The target is an aminoacyl-tRNA hydrolase, possibly one domain of the full protein, and the binder is a nanobody, numbered sequentially along its chain.

Target: MKTRMYCVVNQYIAGIHAGIQSAHAMTEVFLDYPQRRNKASNLLWDWADSDKTMIVLNGGYQSNLQDLCSKLSILSGTYPWAFFCEEHDALNGAMTAVAVVLPEYMYNPQYMEVTDLVYRPGQLVGPQIANQYRDELGNVIHNYTQTEKDLITMIKSFRLKGE

Starting nanobody: QVQLVESGGGSVQAGGSLRLSCAASGRTVSSLTMAWFRQAPGKERENVAVIWSSIDLTYYAESVKGRFTISRDNAKNTVYLQMNSLKPEDTAVYYCAAVERGSLASPFPENWDYWGQGTQVTVSS

In silico complex, binder last:
């Protein structure tokens, strides 16, 4: 299954520094998952042995990055993740980047058919992530939790760094 | 060399409250990422809460969110776990853990360097 590392960078980090801070966050992921021993570490090392694809996103403010960390910490047994903060005398110790390795069903989800949507008065109804991700043969590959759906939605709300 | 000593455990009725303390020595708690873990009989040790040294962020396991609060008192070099609205399911040995790396702490017990000896919490119905 294809994998990507998403590096979500603070909006005040510009140019080459976005790549540098992404590399710092990636280093922290490997320090926390140093060997294959569980689902999350296996996913990290599968990424490292194969795709190595990195996507660098503009994460906005530090509060957005902290919100992302809150979601990732709930899922840290499944998806390997880390964050990086500069030292206090560099950028006042601000969080500069968050990194996470995701499988394809977490960055390229399937959406509900229009006939499956439920309309509610006073509620905005946009595209809804399907409860299950299926392969080409219709086999269920993954059943989403609400936290996973919230994470997907949050990551997709970020734009590519430099755009 | 970091040493951690838990206190504040005990028995309480469901709906009650307890505050656990983790006193650190050898390093300041402001330089440590610290966590509470718990282990119920016959279950694996699980992460309950984390407080990071490098950022103003806390994490809570879903089963305790809204009921437990982790906090740090730098003057006393101590980390607390305030446990409110206790349930029988919260019965466990609670462990304080620490790591010197300030930017991340994994939820897995094996990635934490320093551990206390644990304090028993028993919640009766």
């Amino acid at each position: 299954m294809k994998t990507r590392m998403y590096c979500v960078v603070n909006q005040y980090i510009a140019g080459i520094h976005a790549g540098i801070q992404s590399a710092h966050a990636m280093t922290e992921v490997f320090l926390d998952y140093p060997q294959r021993r569980n689902k999350a570490s296996n996913l990290l090392w599968d990424w490292a042995d194969s795709d190595k694809t990195m996507i660098v996103l503009n994460g906005g403010y530090q509060s957005n990055l902290q919100d992302l960390c809150s979601k990732l910490s709930i899922l840290s047994g499944t998806y390997p993740w880390a964050f990086f903060c500069e030292e206090h005398d560099a950028l006042n110790g601000a969080m500069t980047a968050v990194a996470v390795v995701l499988p394809e069903y977490m960055y390229n989800p399937q959406y509900m058919e229009v006939t499956d949507l439920v309309y509610r008065p006073g509620q905005l109804v946009g595209p809804q992530i399907a409860n299950q991700y299926r392969d080409e043969l219709g086999n269920v590959i993954h059943n989403y939790t609400q936290t996973e759906k919230d994470l997907i939605t949050m990551i997709k709300s970020f734009r590519l760094k430099g755009e | 060399q970091v040493q951690l000593v838990e206190s504040g455990g005990g028995s309480v009725q469901a709906g009650g409250s307890l505050r656990l303390s983790c006193a650190a020595s050898g390093r300041t708690v402001s330089s440590l990422t610290m966590a509470w873990f718990r282990q119920a009989p016959g279950k694996e040790r699980e992460n309950v809460a984390v407080i990071w040294s490098s950022i103003d962020l806390t994490y809570y396991a879903e089963s305790v969110k809204g009921r437990f609060t982790i906090s740090r008192d730098n003057a006393k070099n101590t980390v607390y776990l305030q446990m409110n609205s206790l349930k029988p399911e919260d019965t466990a040995v609670y462990y304080c853990a620490a790591v010197e790396r300030g930017s991340l702490a994994s939820p897995f017990p094996e990635n934490w360097d320093y551990w206390g000896q644990g304090t028993q919490v028993t919640v009766s119905s």

The site combines helices, strands and loops. On the target, acidic E28 and D32 initially face CDR3, forming salt bridges with nanobody R101, while a nonpolar patch of F83, C85 and M95 meets CDR2. All structures and outcomes are computed, with each mutation's effect inferred from the modelled interface rather than measured. Each variant is compared with the reference, the best design so far.

## Variant 1

P107→N + F108→S is predicted to impair binding severely. In the reference, CDR3 residue P107 grazes target S76, and F108 rests against target N38 and G77. The variant cannot be placed reliably. Losing the proline's rigidity, the aromatic surface or both may be responsible.

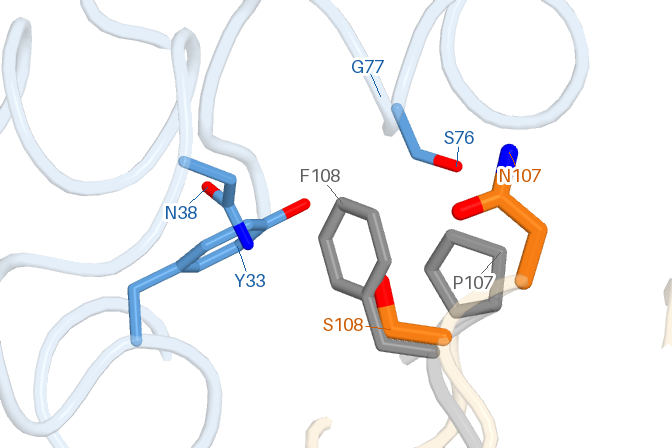
P107→N + F108→S overlaid on the reference pose, with old side chains in gray, new ones in orange and target Y33, N38, S76 and G77 in blue. Dashes in these pictures mark polar contacts in a single prediction; only those that persist from model to model count as bonds in the text.

## Variant 2

S54→A + L104→M has a positive predicted effect and becomes the reference. Position 54 in CDR2 loses its hydroxyl and shifts its contact from target C85 to F83, where a methyl group may suit the aromatic ring. In CDR3, M104 lies against target D32 as leucine did. Neither mutation can be credited separately.

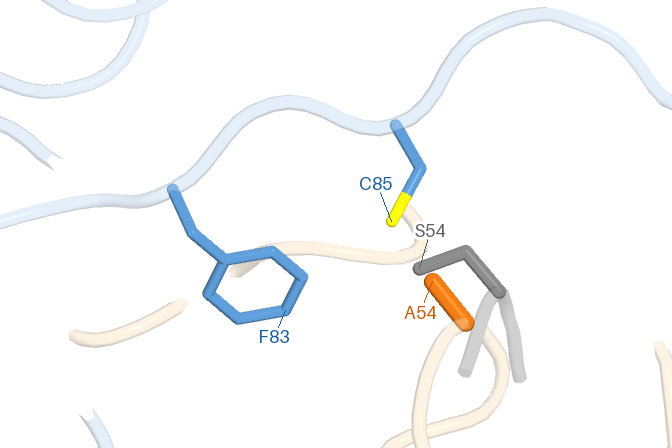
S54→A beside target F83 and C85.

## Variant 3

For L57→V + N111→V, the predicted effect is strongly negative. L57 in CDR2 sits against target C69 and S70, whereas the shorter valine only skims that helix. Position 111 in CDR3 keeps its contact with target P34. Reduced reach at 57 is a plausible cause, although losing the asparagine amide may also matter.

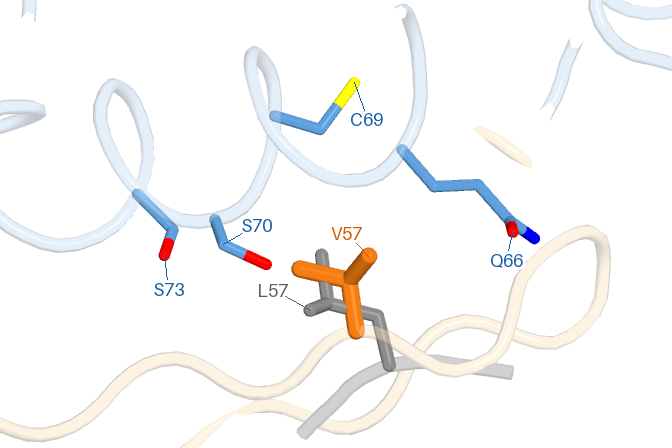
L57→V with target Q66, C69, S70 and S73.

## Variant 4

Y59→F + F108→L is predicted to be highly deleterious. F59 in CDR2 retains tyrosine's contact with target S73 and adds C69. L108, however, gives up phenylalanine's packing against target Y33 and N38 and merely brushes R37 and N38. Nanobody A54 also leaves target F83. The contacts suggest that leucine fills this surface less well than a flat ring, but the mutations are not separated.

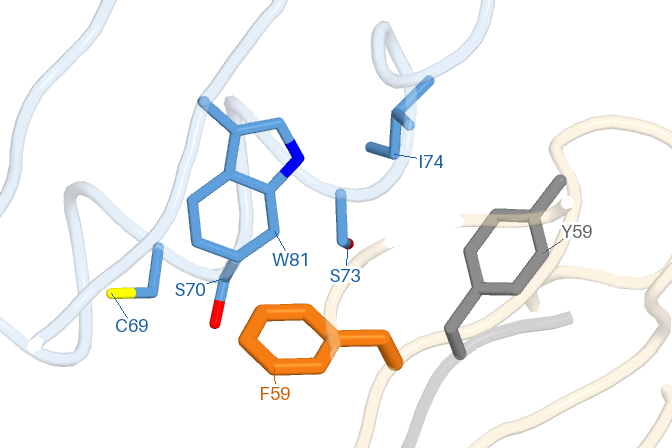
Y59→F with target C69, S70, S73, I74 and W81.

## Variant 5

A105→V + N111→F is predicted to weaken binding greatly. A105 in CDR3 lies against target W81, its backbone hydrogen-bonded to target D32, and N111 contacts target P34. With both enlarged, no dependable binding mode emerges. Branched valine may crowd position 105, though phenylalanine could be equally disruptive at 111.

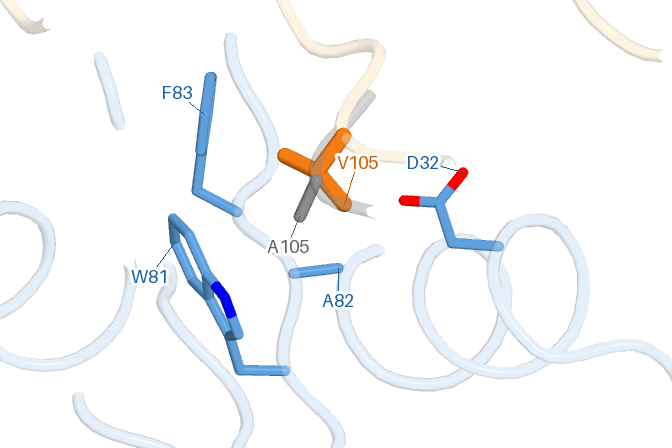
A105→V near target D32, W81, A82 and F83.

## Variant 6

The predicted effect of I55→Y + P107→G is negative. I55 in CDR2 covers target F83 and M95. Tyrosine instead contacts target Q62 and Q66, hydrogen-bonding to Q62 and the G93 backbone. G107 loses proline's contact with target S76. The new polar bonds apparently fail to offset the lost nonpolar packing, a more flexible CDR3 or both.

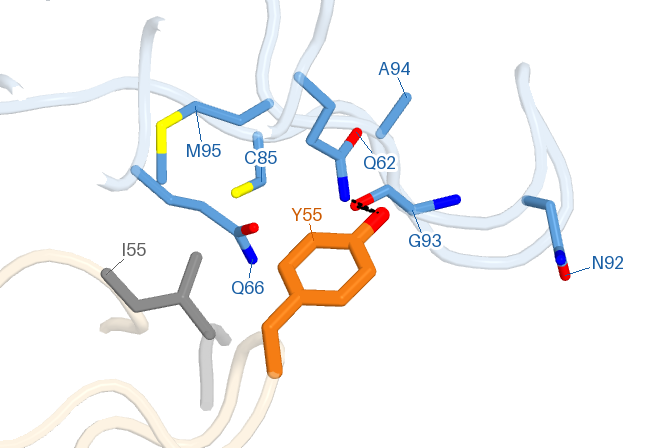
I55→Y among target Q62, Q66, G93 and M95.

## Variant 7

A105→S is predicted to improve binding and is carried forward. Serine preserves alanine's backbone hydrogen bond to target D32 and its packing against target W81, while adding hydrogen bonds to D32 and the W81 backbone. A small hydroxyl thus seems to satisfy nearby polar groups without crowding them. The gain comes despite nanobody A54 losing contact with target F83.

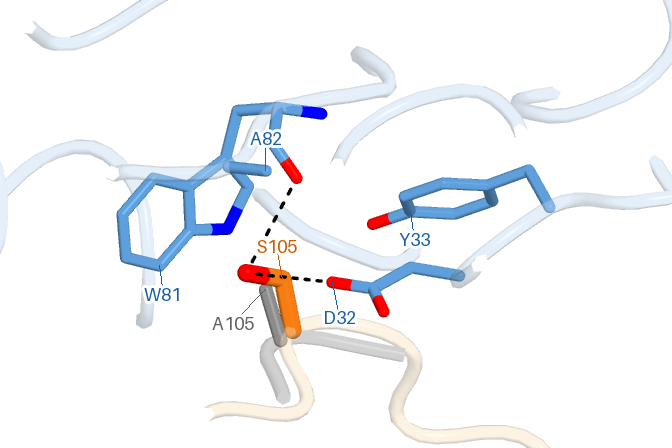
A105→S with target D32, Y33, W81 and A82.

## Variant 8

Y59→F + R101→H has a large negative predicted effect. R101 in CDR3 forms salt bridges with target E28 and D32 and lies along L31. Histidine, shorter and mostly uncharged, offers only a hydrogen bond to E28. Position 59 slides from target S73 and I74 to C69 and S70. The lost charge pairing is a likely cause, although Y59→F may contribute.

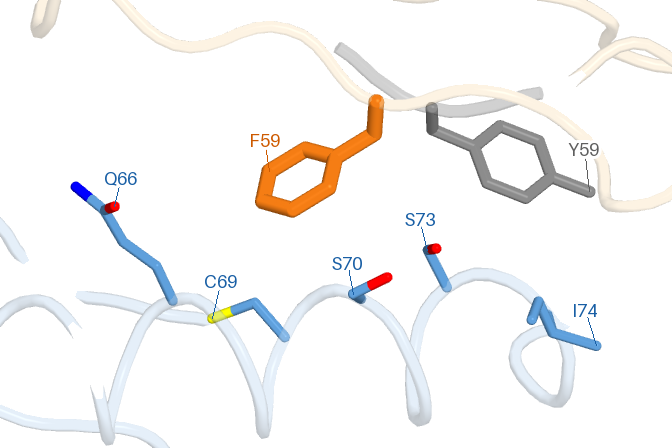
Y59→F beside target C69, S70, S73 and I74.

## Variant 9

S106→Y is predicted to be neutral, so the reference stands. This CDR3 position keeps its contact with target Y33, and the ring extends to target S76 and G77. Nanobody S103 and F108 gain contacts, but Y59, M104 and P107 lose theirs with target I74, D32 and S76, respectively. The added bulk appears to redistribute packing without net benefit.

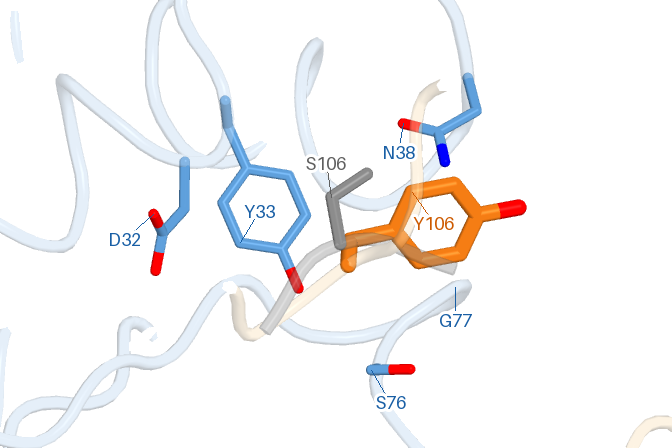
S106→Y with target Y33, N38, S76 and G77.

## Variant 10

Y59→E + S105→G is predicted to impair binding substantially. Glutamate hardly reaches target S73 and I74, which tyrosine covered, and glycine loses serine's hydrogen bonds to target D32 and W81. The nanobody shifts, gaining a salt bridge from its E110 to target R37 while S106 and P107 lose their packing. Either mutation could have loosened the original arrangement.

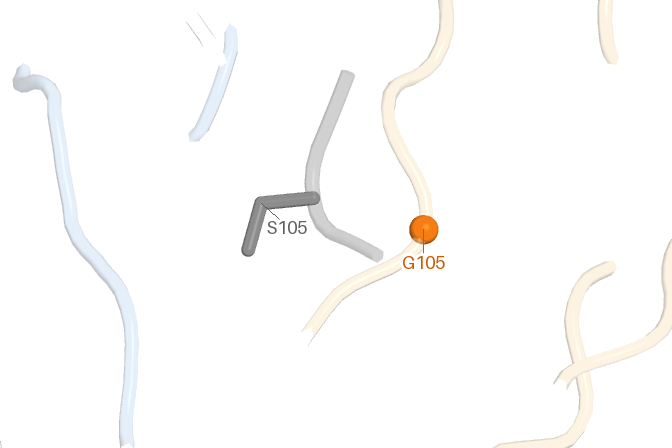
S105→G with the reference nanobody overlaid on the new pose, no target residue being close enough to draw.

## Variant 11

S103→G + S106→G is predicted to be deleterious. These CDR3 serines rest against target F83 and Y33, respectively, whereas the glycines make only glancing contacts. Nanobody M104 gains interactions with target D32 and W81, but S105, though unchanged, loses the hydrogen bonds it gained over alanine. A more flexible loop may hold its hydroxyl less precisely.

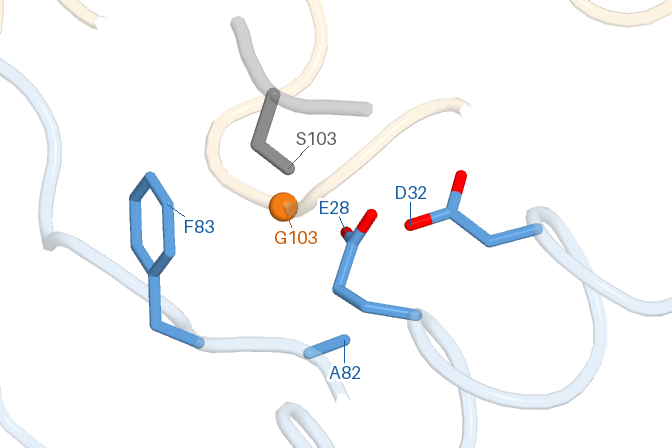
S103→G near target E28, D32, A82 and F83.

## Variant 12

On its own, S105→R has a strongly negative predicted effect. Serine fits closely between target D32 and W81, hydrogen-bonding to both, whereas the arginine variant yields no credible pose. Although a positive charge might seem to suit D32, the space is probably too tight for a long side chain, consistent with the valine-containing variant 5.

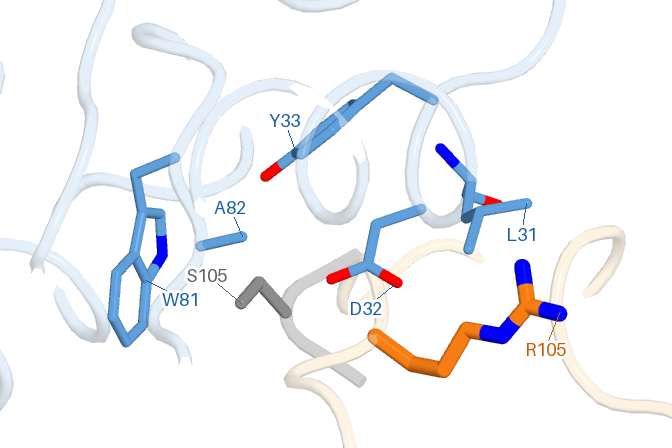
S105→R overlaid on the reference pose, with target L31, D32, Y33, W81 and A82.

## Variant 13

S53→T + G102→R is predicted to improve binding greatly and becomes the reference. Neither serine nor threonine at CDR2 position 53 makes a persistent target contact. In CDR3, G102 grazes target F83, and arginine extends this light contact to C85, E86 and E87. The contacts do not explain so large a gain. Attraction to the glutamates or better loop conformations are possible, and neither mutation is tested alone.

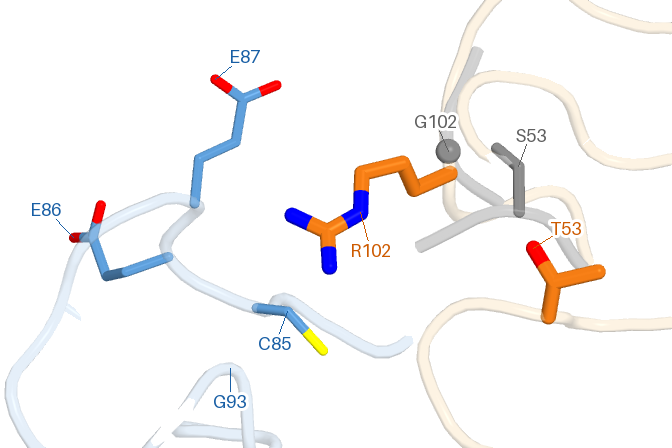
S53→T + G102→R with target C85, E86, E87 and G93.

## Variant 14

I55→M is predicted to impair binding. In this reference, isoleucine contacts target C69, F83 and M95, and its backbone hydrogen-bonds to target Q66. Methionine retains F83 and M95 and adds C85, but loses Q66 and C69. Nanobody W52 and L57 also lose their contacts with that helix, despite gains at R102 and S103. Compact, branched isoleucine may seat CDR2 better than a longer side chain, as variant 6 also suggests.

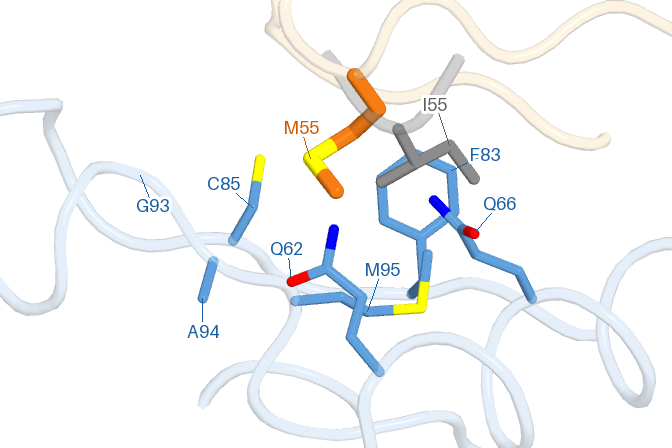
I55→M with target Q66, F83, C85 and M95.

## Variant 15

For R101→S + F108→W, the predicted effect is large and negative. Serine is too short and lacks the charge to replace arginine's salt bridges with target E28 and D32. Tryptophan keeps phenylalanine's contact with target N38 but loses G77, as does neighbouring nanobody P107. The result resembles variant 8, which also removes R101, though the larger ring may share responsibility.

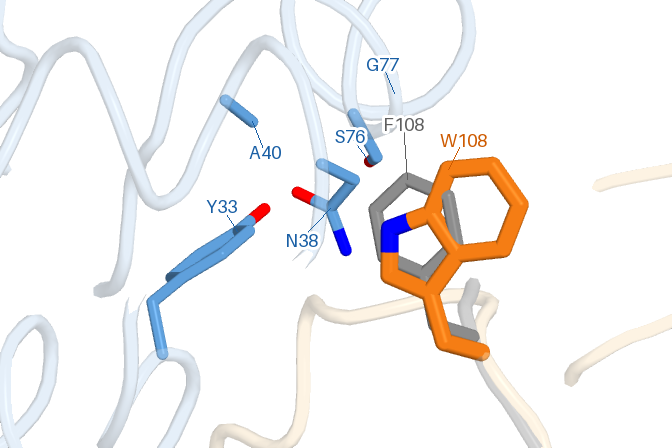
F108→W with target Y33, N38, S76 and G77.

## Final design and target preferences

The best design is variant 13, carrying S53→T + S54→A + G102→R + L104→M + A105→S. Its interface is modelled with confidence, and its predicted binding is much better than that of the starting nanobody.

Final nanobody: QVQLVESGGGSVQAGGSLRLSCAASGRTVSSLTMAWFRQAPGKERENVAVIWTAIDLTYYAESVKGRFTISRDNAKNTVYLQMNSLKPEDTAVYYCAAVERRSMSSPFPENWDYWGQGTQVTVSS

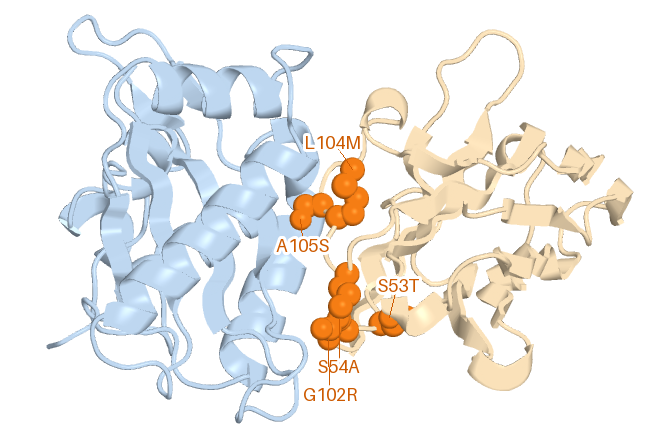
The final complex, with the target in pale blue, the nanobody in pale orange and mutated side chains as orange spheres.

In CDR3, the predictions favor a long, positive side chain at 101 for target E28 and D32, and a small hydroxyl at 105 between target D32 and W81. They also favor retaining P107 and F108 against the target's N38, S76 and G77. In CDR2, they favor branched, nonpolar I55 against target C69, F83 and M95, with W52 spanning target S73, W81 and F83, and L57 and Y59 covering the helix from C69 to I74.

Support is most direct at nanobody positions 55 and 105, which are mutated singly, while W52 is never varied. T53 with R102, and A54 with M104, are favored as pairs, and position 106 tolerates tyrosine without benefit. The predictions argue against bulk at 105, longer side chains at 55, loss of the charge at 101, replacement of F108, and glycines in place of the CDR3 residues that rest on the target.